Edits to a nanobody against protoporphyrinogen IX dehydrogenase

The target is protoporphyrinogen IX dehydrogenase [quinone] from Enterococcaceae: MIFLYYSTVDGQTKRIAEKIESVLKENGERVTIKEIEEKTVTDDYTFSGNDKVILLASIRYGFFPKKVYRFVEKARLANVSCESYFIGVNLIARNVEKQSVENNVYVRKFLEKITWQPTKVKIFAGALNYTKYNFFDKKMIQLIMKITNGPTDASVDTDFTDWASVKEFAESLIAE

The starting nanobody, numbered sequentially rather than by an antibody scheme, is: EVQLVESGGGLVQAGGSLRLSCVASGIDDDLGNMAWYRQPPGNERDWVATILDGMTIYADSVKGRFTVSRDNAKNTLYLQMNSLEPEDTATYYCWDFENKIWGQGTLVTVSS

Predicted structure:
């Protein structure tokens, strides 16, 4: 059984999780997909050694939401007996060199704050969905893009996700 | 609970300098990504400067005159304001991106 858990800010991480689910199901895998909620105390997080657990999370303003940290603790990901994966989604990963843990400050800081050591870490670029942001977020994200040499035209959405790489990652979960 | 407290505001003559402080309490870690905003009397809150992952950027109106820095040991964000102009008169606020919280503000008045 493959368990996908995701936290999304503007929907792109959800789209990535759904693509991974689609690829896995098309290849005969049993997959569940669930969004992380602030209150998940009623959930039973039990995994067998043959399972795979994948946590996908995105950032806003340089940080993963606190519910992501609470999920890592609640699901006891540091103590699972199965393969576990962390997928970080952020806009600095639009630069390919930022797709490694060593070069992606946000993912590196996240892993330093937790005791969970994932079997593998993957980093994807997200999307810049200006047309879906509220006024405050739109202005702040324009500012961040200005300092990181990204798009600042708030009338244009940009999808930086390498969907071929997302598919390739999903296919890598299909063990022989 | 995270709280931000600004200080260092006051009355200063044009051409003068002030250093504002923003002390954060209730933080588990070092300071995260933060910004300074200001609200001139009768106007909307305007962006002044941001510190993001060790990089600093400034609004055009303050570039070259204002400097953002931080002291993680004291959980304090600073705004050094030099060559102050009457147009810099405002209540200055710090903003924490992670916790989505403002301080209470500190008033800066620049007289001509």
């Amino acid at each position: 059984m493959i368990f996908l858990y995701y936290s999304t800010v503007d929907g792109q991480t959800k789209r990535i999780a759904e693509k991974i689910e689609s690829v896995l199901k098309e290849n005969g895998e049993r997959v569940t997909i669930k969004e992380i909620e602030e209150k998940t105390v009623t959930d039973d997080y039990t995994f067998s050694g043959n399972d795979k657990v994948i946590l996908l999370a995105s950032i806003r303003y340089g940080f993963f939401p606190k519910k992501v940290y609470r999920f890592v603790e609640k699901a006891r990901l540091a103590n699972v007996s199965c393969e576990s994966y962390f997928i970080g989604v952020n806009l600095i990963a639009r630069n390919v060199e930022k797709q490694s843990v060593e070069n992606n400050v946000y993912v590196r800081k996240f892993l330093e704050k937790i005791t969970w050591q994932p079997t593998k870490v993957k980093i994807f670029a997200g999307a810049l969905n200006y047309t879906k942001y509220n006024f405050f977020d739109k202005k702040m994200i324009q500012l961040i893009m200005k300092i990181t040499n990204g798009p600042t035209d708030a009338s244009v959405d940009t999808d930086f996700t390498d969907w071929a790489s997302v598919k390739e990652f999903a296919e890598s979960l299909i063990a022989e | 609970e995270v709280q931000l407290v600004e200080s260092g505001g006051g009355l200063v003559q044009a051409g003068g300098s002030l250093r504002l402080s923003c002390v954060a309490s209730g933080i588990d870690d070092d300071l995260g990504n933060m910004a300074w905003y200001r609200q001139p009397p009768g106007n909307e809150r305007d962006w002044v400067a941001t510190i993001l992952d060790g990089m600093t950027i400034y609004a055009d109106s303050v570039k070259g005159r204002f400097t953002v820095s931080r002291d993680n040991a004291k959980n304090t964000l600073y705004l050094q304001m030099n060559s102050l102009e009457p147009e810099d008169t405002a209540t200055y606020y710090c903003w924490d991106f992670e916790n989505k919280i403002w301080g209470q503000g500190t008033l800066v008045t620049v007289s001509s």

All structures and outcomes described here are computational predictions, and none has been tested in the laboratory.

The first mutant carries M55->W in the nanobody's CDR2. The starting design, which is the initial incumbent, has no reliable pose, so M55 has no assignable contacts. The mutant underperforms in silico and is dropped. Its placement is also uncertain, leaving the loss unexplained.

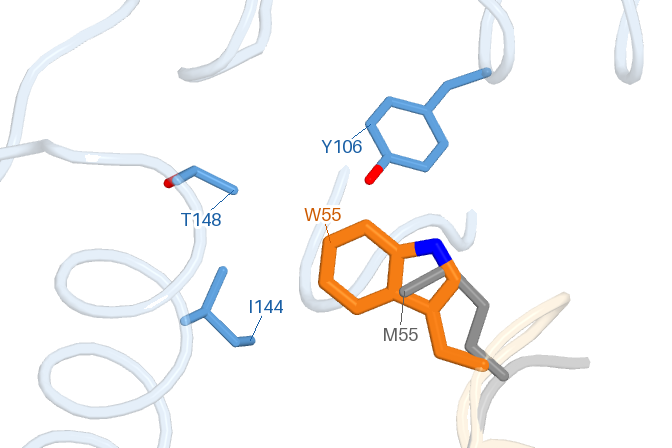
M55->W near target Y106, I144 and T148, with the old binder laid onto the new pose; the old side chain is gray, the new one orange and target residues blue. Here and below, any dashes link polar atoms that lie close in one sampled model; the description keeps to bonds found in a majority of the models.

The next mutant combines N33->L in CDR1, M55->I in CDR2 and F97->L in CDR3, again at positions without known contacts. It is predicted to bind more weakly than the starting design. No dependable pose emerges, and no single edit can be blamed.

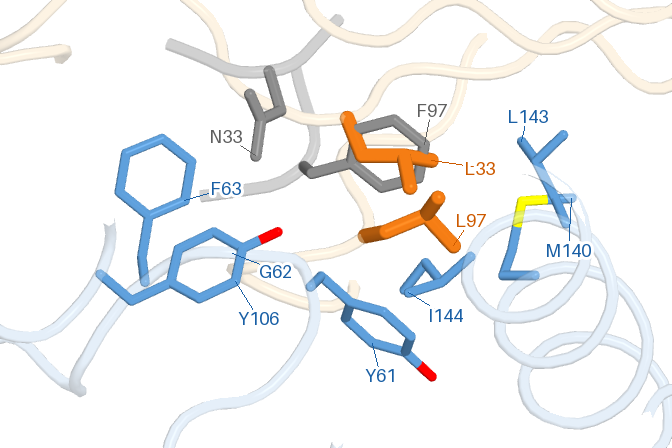
F97->L and N33->L, with target Y61, F63, Y106 and M140.

G54->E and I57->M alter two CDR2 residues whose partners are likewise unknown. This mutant outperforms in silico and becomes the incumbent. A pose now resolves, with M57 resting on the target's helical L143, I144 and I147, while E54 makes no lasting contact. Flexible methionine plausibly suits this hydrophobic patch, although the two edits are not tested apart.

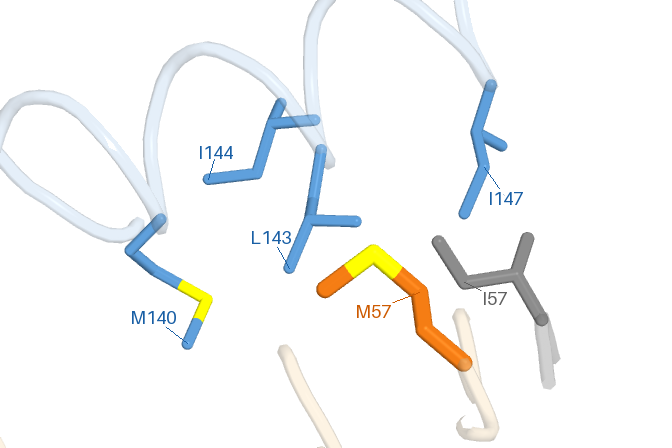
I57->M, with target M140, L143, I144 and I147.

N33->Y replaces a CDR1 asparagine that hydrogen-bonds to the backbone of Y61, in a target loop. Predicted binding is much weaker, and the incumbent stays. The mutant no longer docks convincingly, suggesting that an aromatic ring is too large to sit so close to that backbone.

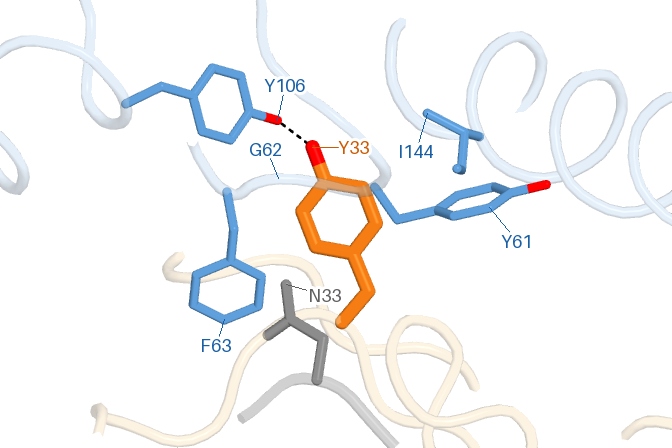
N33->Y, with target Y61, G62, F63 and Y106.

N33->S changes the same asparagine, the partner of the target's Y61 backbone. The mutant is predicted to bind much more tightly and takes over as the incumbent. S33 preserves the hydrogen bond. A shorter polar side chain may let the loops fit together better, but the contacts alone do not explain so large a gain.

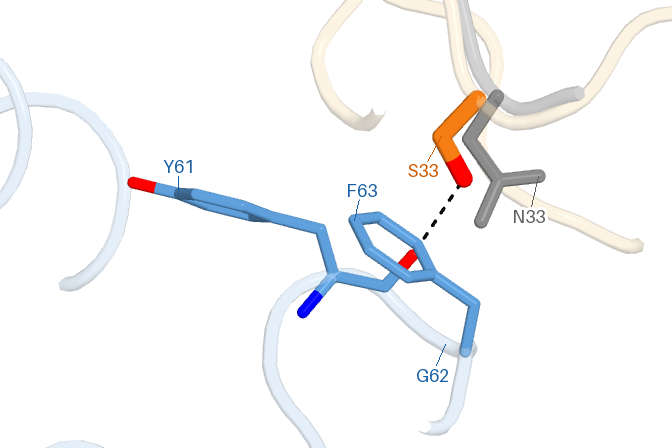
N33->S, with target Y61, G62 and F63.

In CDR3, F97->W enlarges a ring that lies against target Y61, F136 and M140. The mutant underperforms by a wide margin in silico, so F97 is retained. Tryptophan touches the same residues, and the likely problem is a poorer fit of the larger indole in a space that phenylalanine already fills.

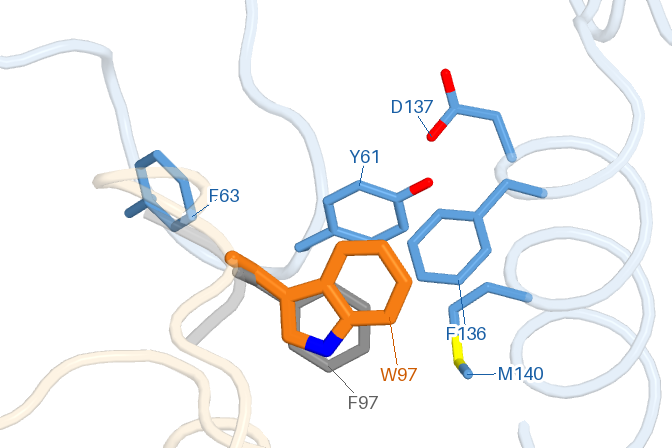
F97->W, with target Y61, F63, F136 and M140.

Another mutant joins G32->D and S33->N in CDR1 with E98->R in CDR3. In the incumbent, G32 has no persistent partner, S33 bonds to the target's Y61 backbone, and E98 leans on target F63 and K66. Predicted binding is about the same, and the edits are not adopted. D32 forms a salt bridge with target K109, N33 keeps the backbone bond and touches F63, and R98 retains the glutamate's packing but approaches the positive target K113. Gains and losses may cancel.

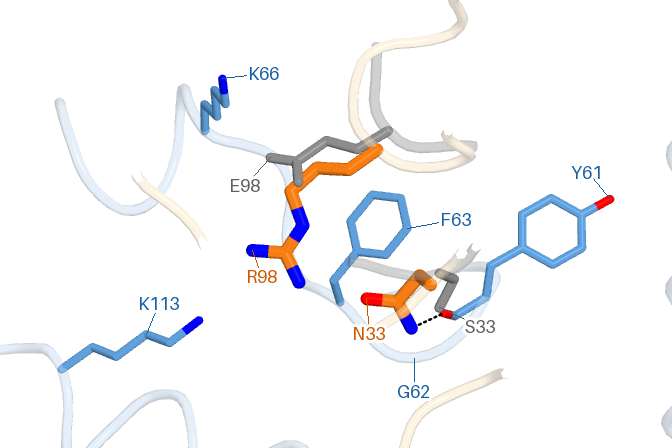
E98->R and S33->N, with target Y61, F63, K66 and K113.

G32->D is next paired with D53->V in CDR2 and K100->R in CDR3. Neither G32 nor K100 steadily contacts the target, whereas D53 forms a salt bridge with its K109. The mutant is predicted to bind more tightly and is the new incumbent. D32 now pairs with target K109 and K113, V53 nestles against G62 and Y106, and R100 pairs with D137. The nanobody's S33 also gains packing on target Y61 and F63, and its E54 on V105. Shifting the acid to position 32 may free position 53 for nonpolar contact, though credit belongs to the set as a whole.

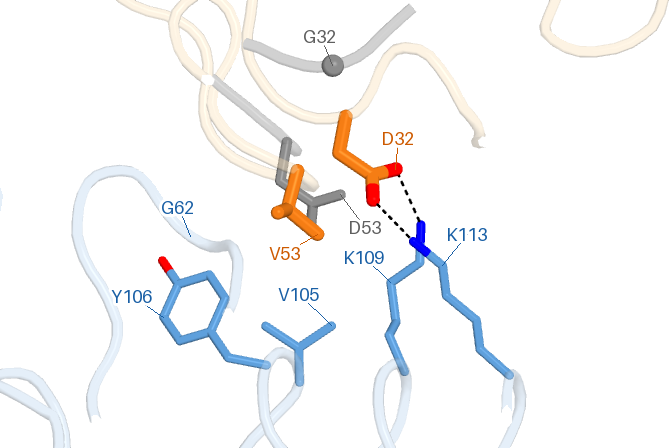
D53->V and G32->D, with target G62, Y106, K109 and K113.

E98->R alone reverses the charge of the residue lying on target F63 and K66. The mutant performs comparably in silico and is set aside. Arginine keeps both contacts and hydrogen-bonds to the backbone of target F64, but sits near K113. The packing probably relies on the aliphatic stem that both side chains possess.

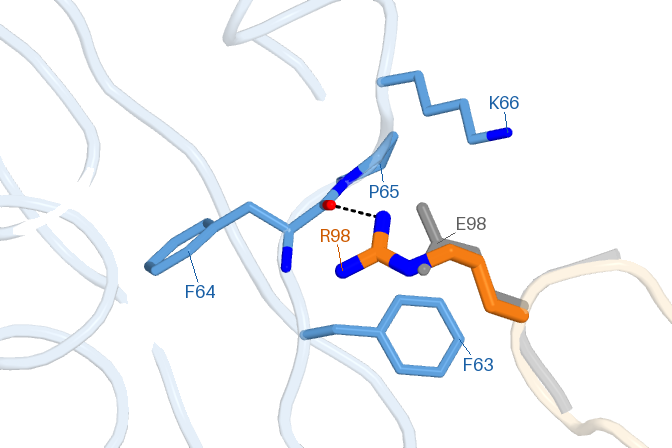
E98->R, with target F63, F64, P65 and K66.

S33->N and M55->L change a serine that bonds to target Y61 and contacts its ring and F63, and a methionine that only grazes target I144 and T148. Predicted binding hardly changes, so the incumbent stands. N33 keeps the bond and F63 but loses the Y61 packing, while L55 remains peripheral. Elsewhere, the nanobody's N99 gains a hydrogen bond to target K66, and the salt bridges to target K113 and D137 disappear, as does the contact of V53 with G62. Serine's earlier advantage is not evident in this combination.

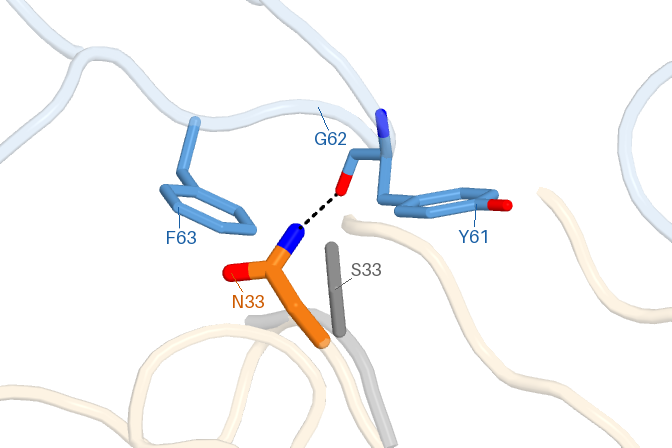
S33->N, with target Y61, G62 and F63.

D32->N removes the CDR1 charge that pairs with target K109 and K113. In silico the mutant is level with the incumbent, which is kept. N32 lies against target F63 instead, while the nanobody's T50 gains contact with target M140 and its L52 loses Y61. The salt bridges thus appear replaceable, perhaps because exposed ion pairs give little net benefit.

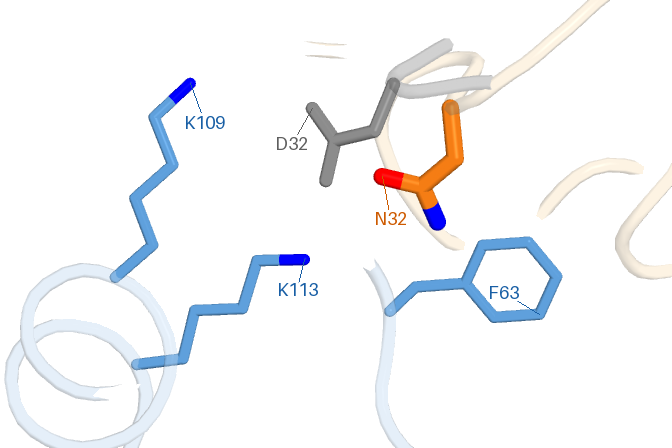
D32->N, with target F63, K109 and K113.

M55->L and E98->R together alter the light contact with target I144 and T148 and the packing on target F63 and K66. The mutant is predicted to bind about as tightly and is not carried forward. L55 additionally brushes target I147, and R98 keeps its packing and bonds to the F64 backbone. The nanobody's S33 and W47 lose contact with target Y61 and M140, respectively. Both edited positions seem tolerant of these replacements.

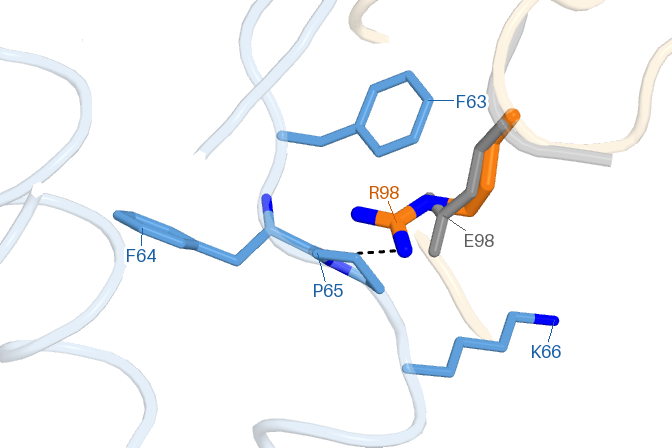
E98->R, with target F63, F64, P65 and K66.

A further mutant carries D28->S and D29->E in CDR1 with L52->E in CDR2. D28 just reaches target K66, D29 has no stable contact, and L52 sits against target Y61 and I144. Binding is predicted to be far weaker, and the mutant is discarded. E29 takes over the faint K66 contact from position 28. E52 keeps Y61 and hydrogen-bonds to the target's G62 backbone and Y106, but leaves I144. Burying a carboxylate in place of leucine probably costs more than these bonds repay, although that edit is not isolated.

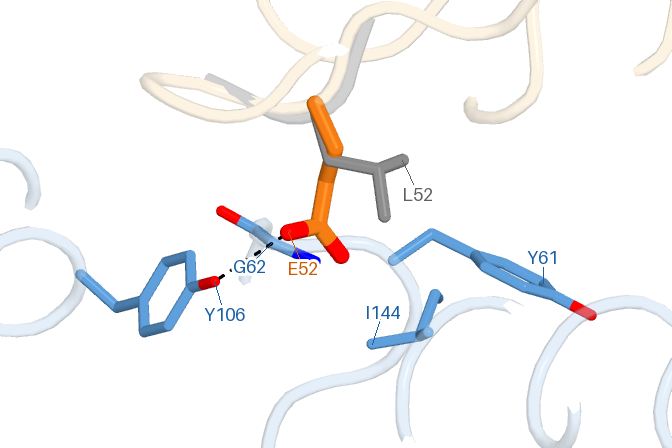
L52->E, with target Y61, G62, Y106 and I144.

E54->D is combined with M55->L and E98->R. E54 contacts target V105 and forms a salt bridge with R108, M55 skims I144 and T148, and E98 rests on F63 and K66. The mutant neither outperforms nor underperforms in silico, and the incumbent remains. The shorter D54 keeps V105 but loses the bridge, which therefore seems dispensable in this setting. L55 still touches only lightly, and R98 again bonds to the target's F64 backbone while lying near K113.

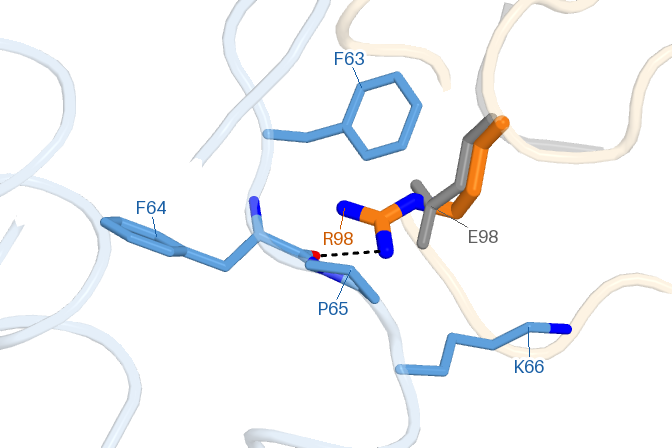
E98->R, with target F63, F64, P65 and K66.

V53->W introduces a large ring where the CDR2 valine meets target G62 and Y106. The mutant is predicted to bind more weakly, so valine stays. W53 extends to target F63, V105 and K109 and bonds to the Y61 backbone. However, the nanobody's D32 loses its bridge to K113 as it gains contact with F63, S33 loses its packing on Y61, and E54 leaves V105. The indole appears to win its contacts by displacing its neighbors.

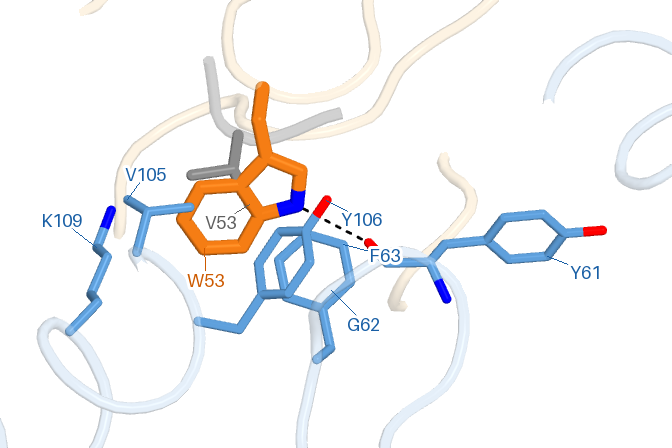
V53->W, with target Y61, G62, F63, V105, Y106 and K109.

E54->F and M55->G replace the CDR2 glutamate that engages target V105 and R108 and the methionine at the edge of target I144 and T148. This mutant strongly underperforms in silico and is rejected. F54 moves over to target Y106, I144, I147 and T148, while G55 makes no steady contact. The nanobody's S33 and L52 lose their packing on target Y61, and its Y37 loses F136. The relocated ring, the more flexible glycine or both may disturb the wider interface.

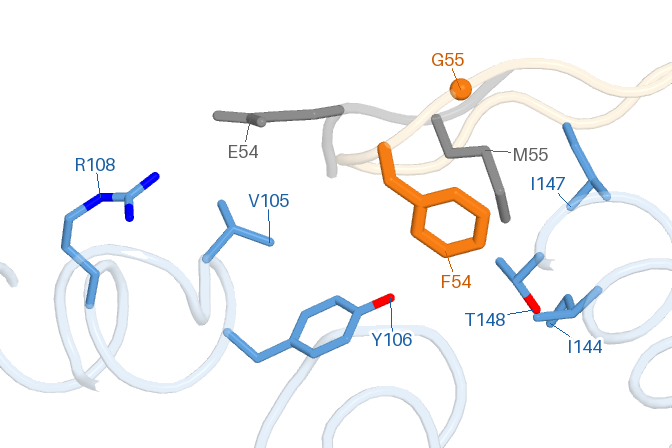
E54->F and M55->G, with target V105, Y106, R108, I144, I147 and T148.

The best design overall carries G32->D, N33->S, D53->V, G54->E, I57->M and K100->R. It has a confidently modelled interface and is predicted to bind far more tightly than the starting nanobody. Its sequence is: EVQLVESGGGLVQAGGSLRLSCVASGIDDDLDSMAWYRQPPGNERDWVATILVEMTMYADSVKGRFTVSRDNAKNTLYLQMNSLEPEDTATYYCWDFENRIWGQGTLVTVSS

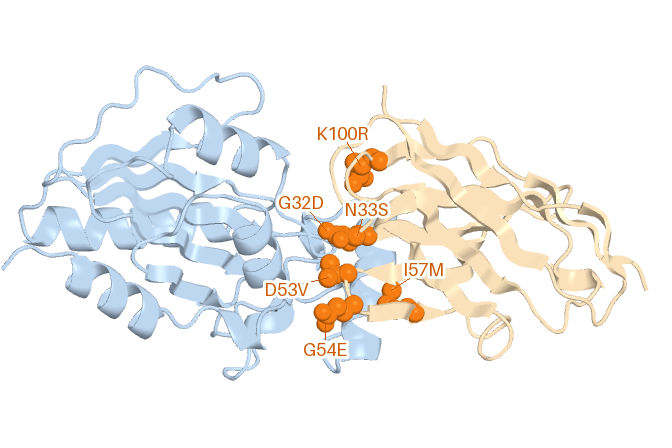
The final complex, with the target pale blue, the nanobody pale orange and side chains that differ from the start as orange spheres.

The predictions favor a binder that fits closely around the target's Y61 to F63 loop and covers the hydrophobic helical surface from F136 to I147. On the nanobody, this calls for a small polar residue at 33, preferably serine, to bond to the loop backbone, and phenylalanine at 97 to span loop and helix. Leucine at 52, valine at 53 and methionine at 57 supply moderately sized nonpolar contacts, supported by the unedited aromatics Y37, W47 and W95.

Charge pairing appears secondary. The nanobody's D32, E54 and R100 complement target K109 and K113, R108, and D137, respectively, yet each pairing can be lost in some mutant with little predicted cost. Position 98 accepts a long side chain of either charge, and 55 accepts methionine or leucine. The predictions most clearly disfavor tyrosine at 33 and tryptophan at 53, 55 or 97. With less certainty, they also disfavor an acid at 52 and phenylalanine at 54 combined with glycine at 55. Additional contacts are not expected to help when they disrupt the fit around the target's Y61.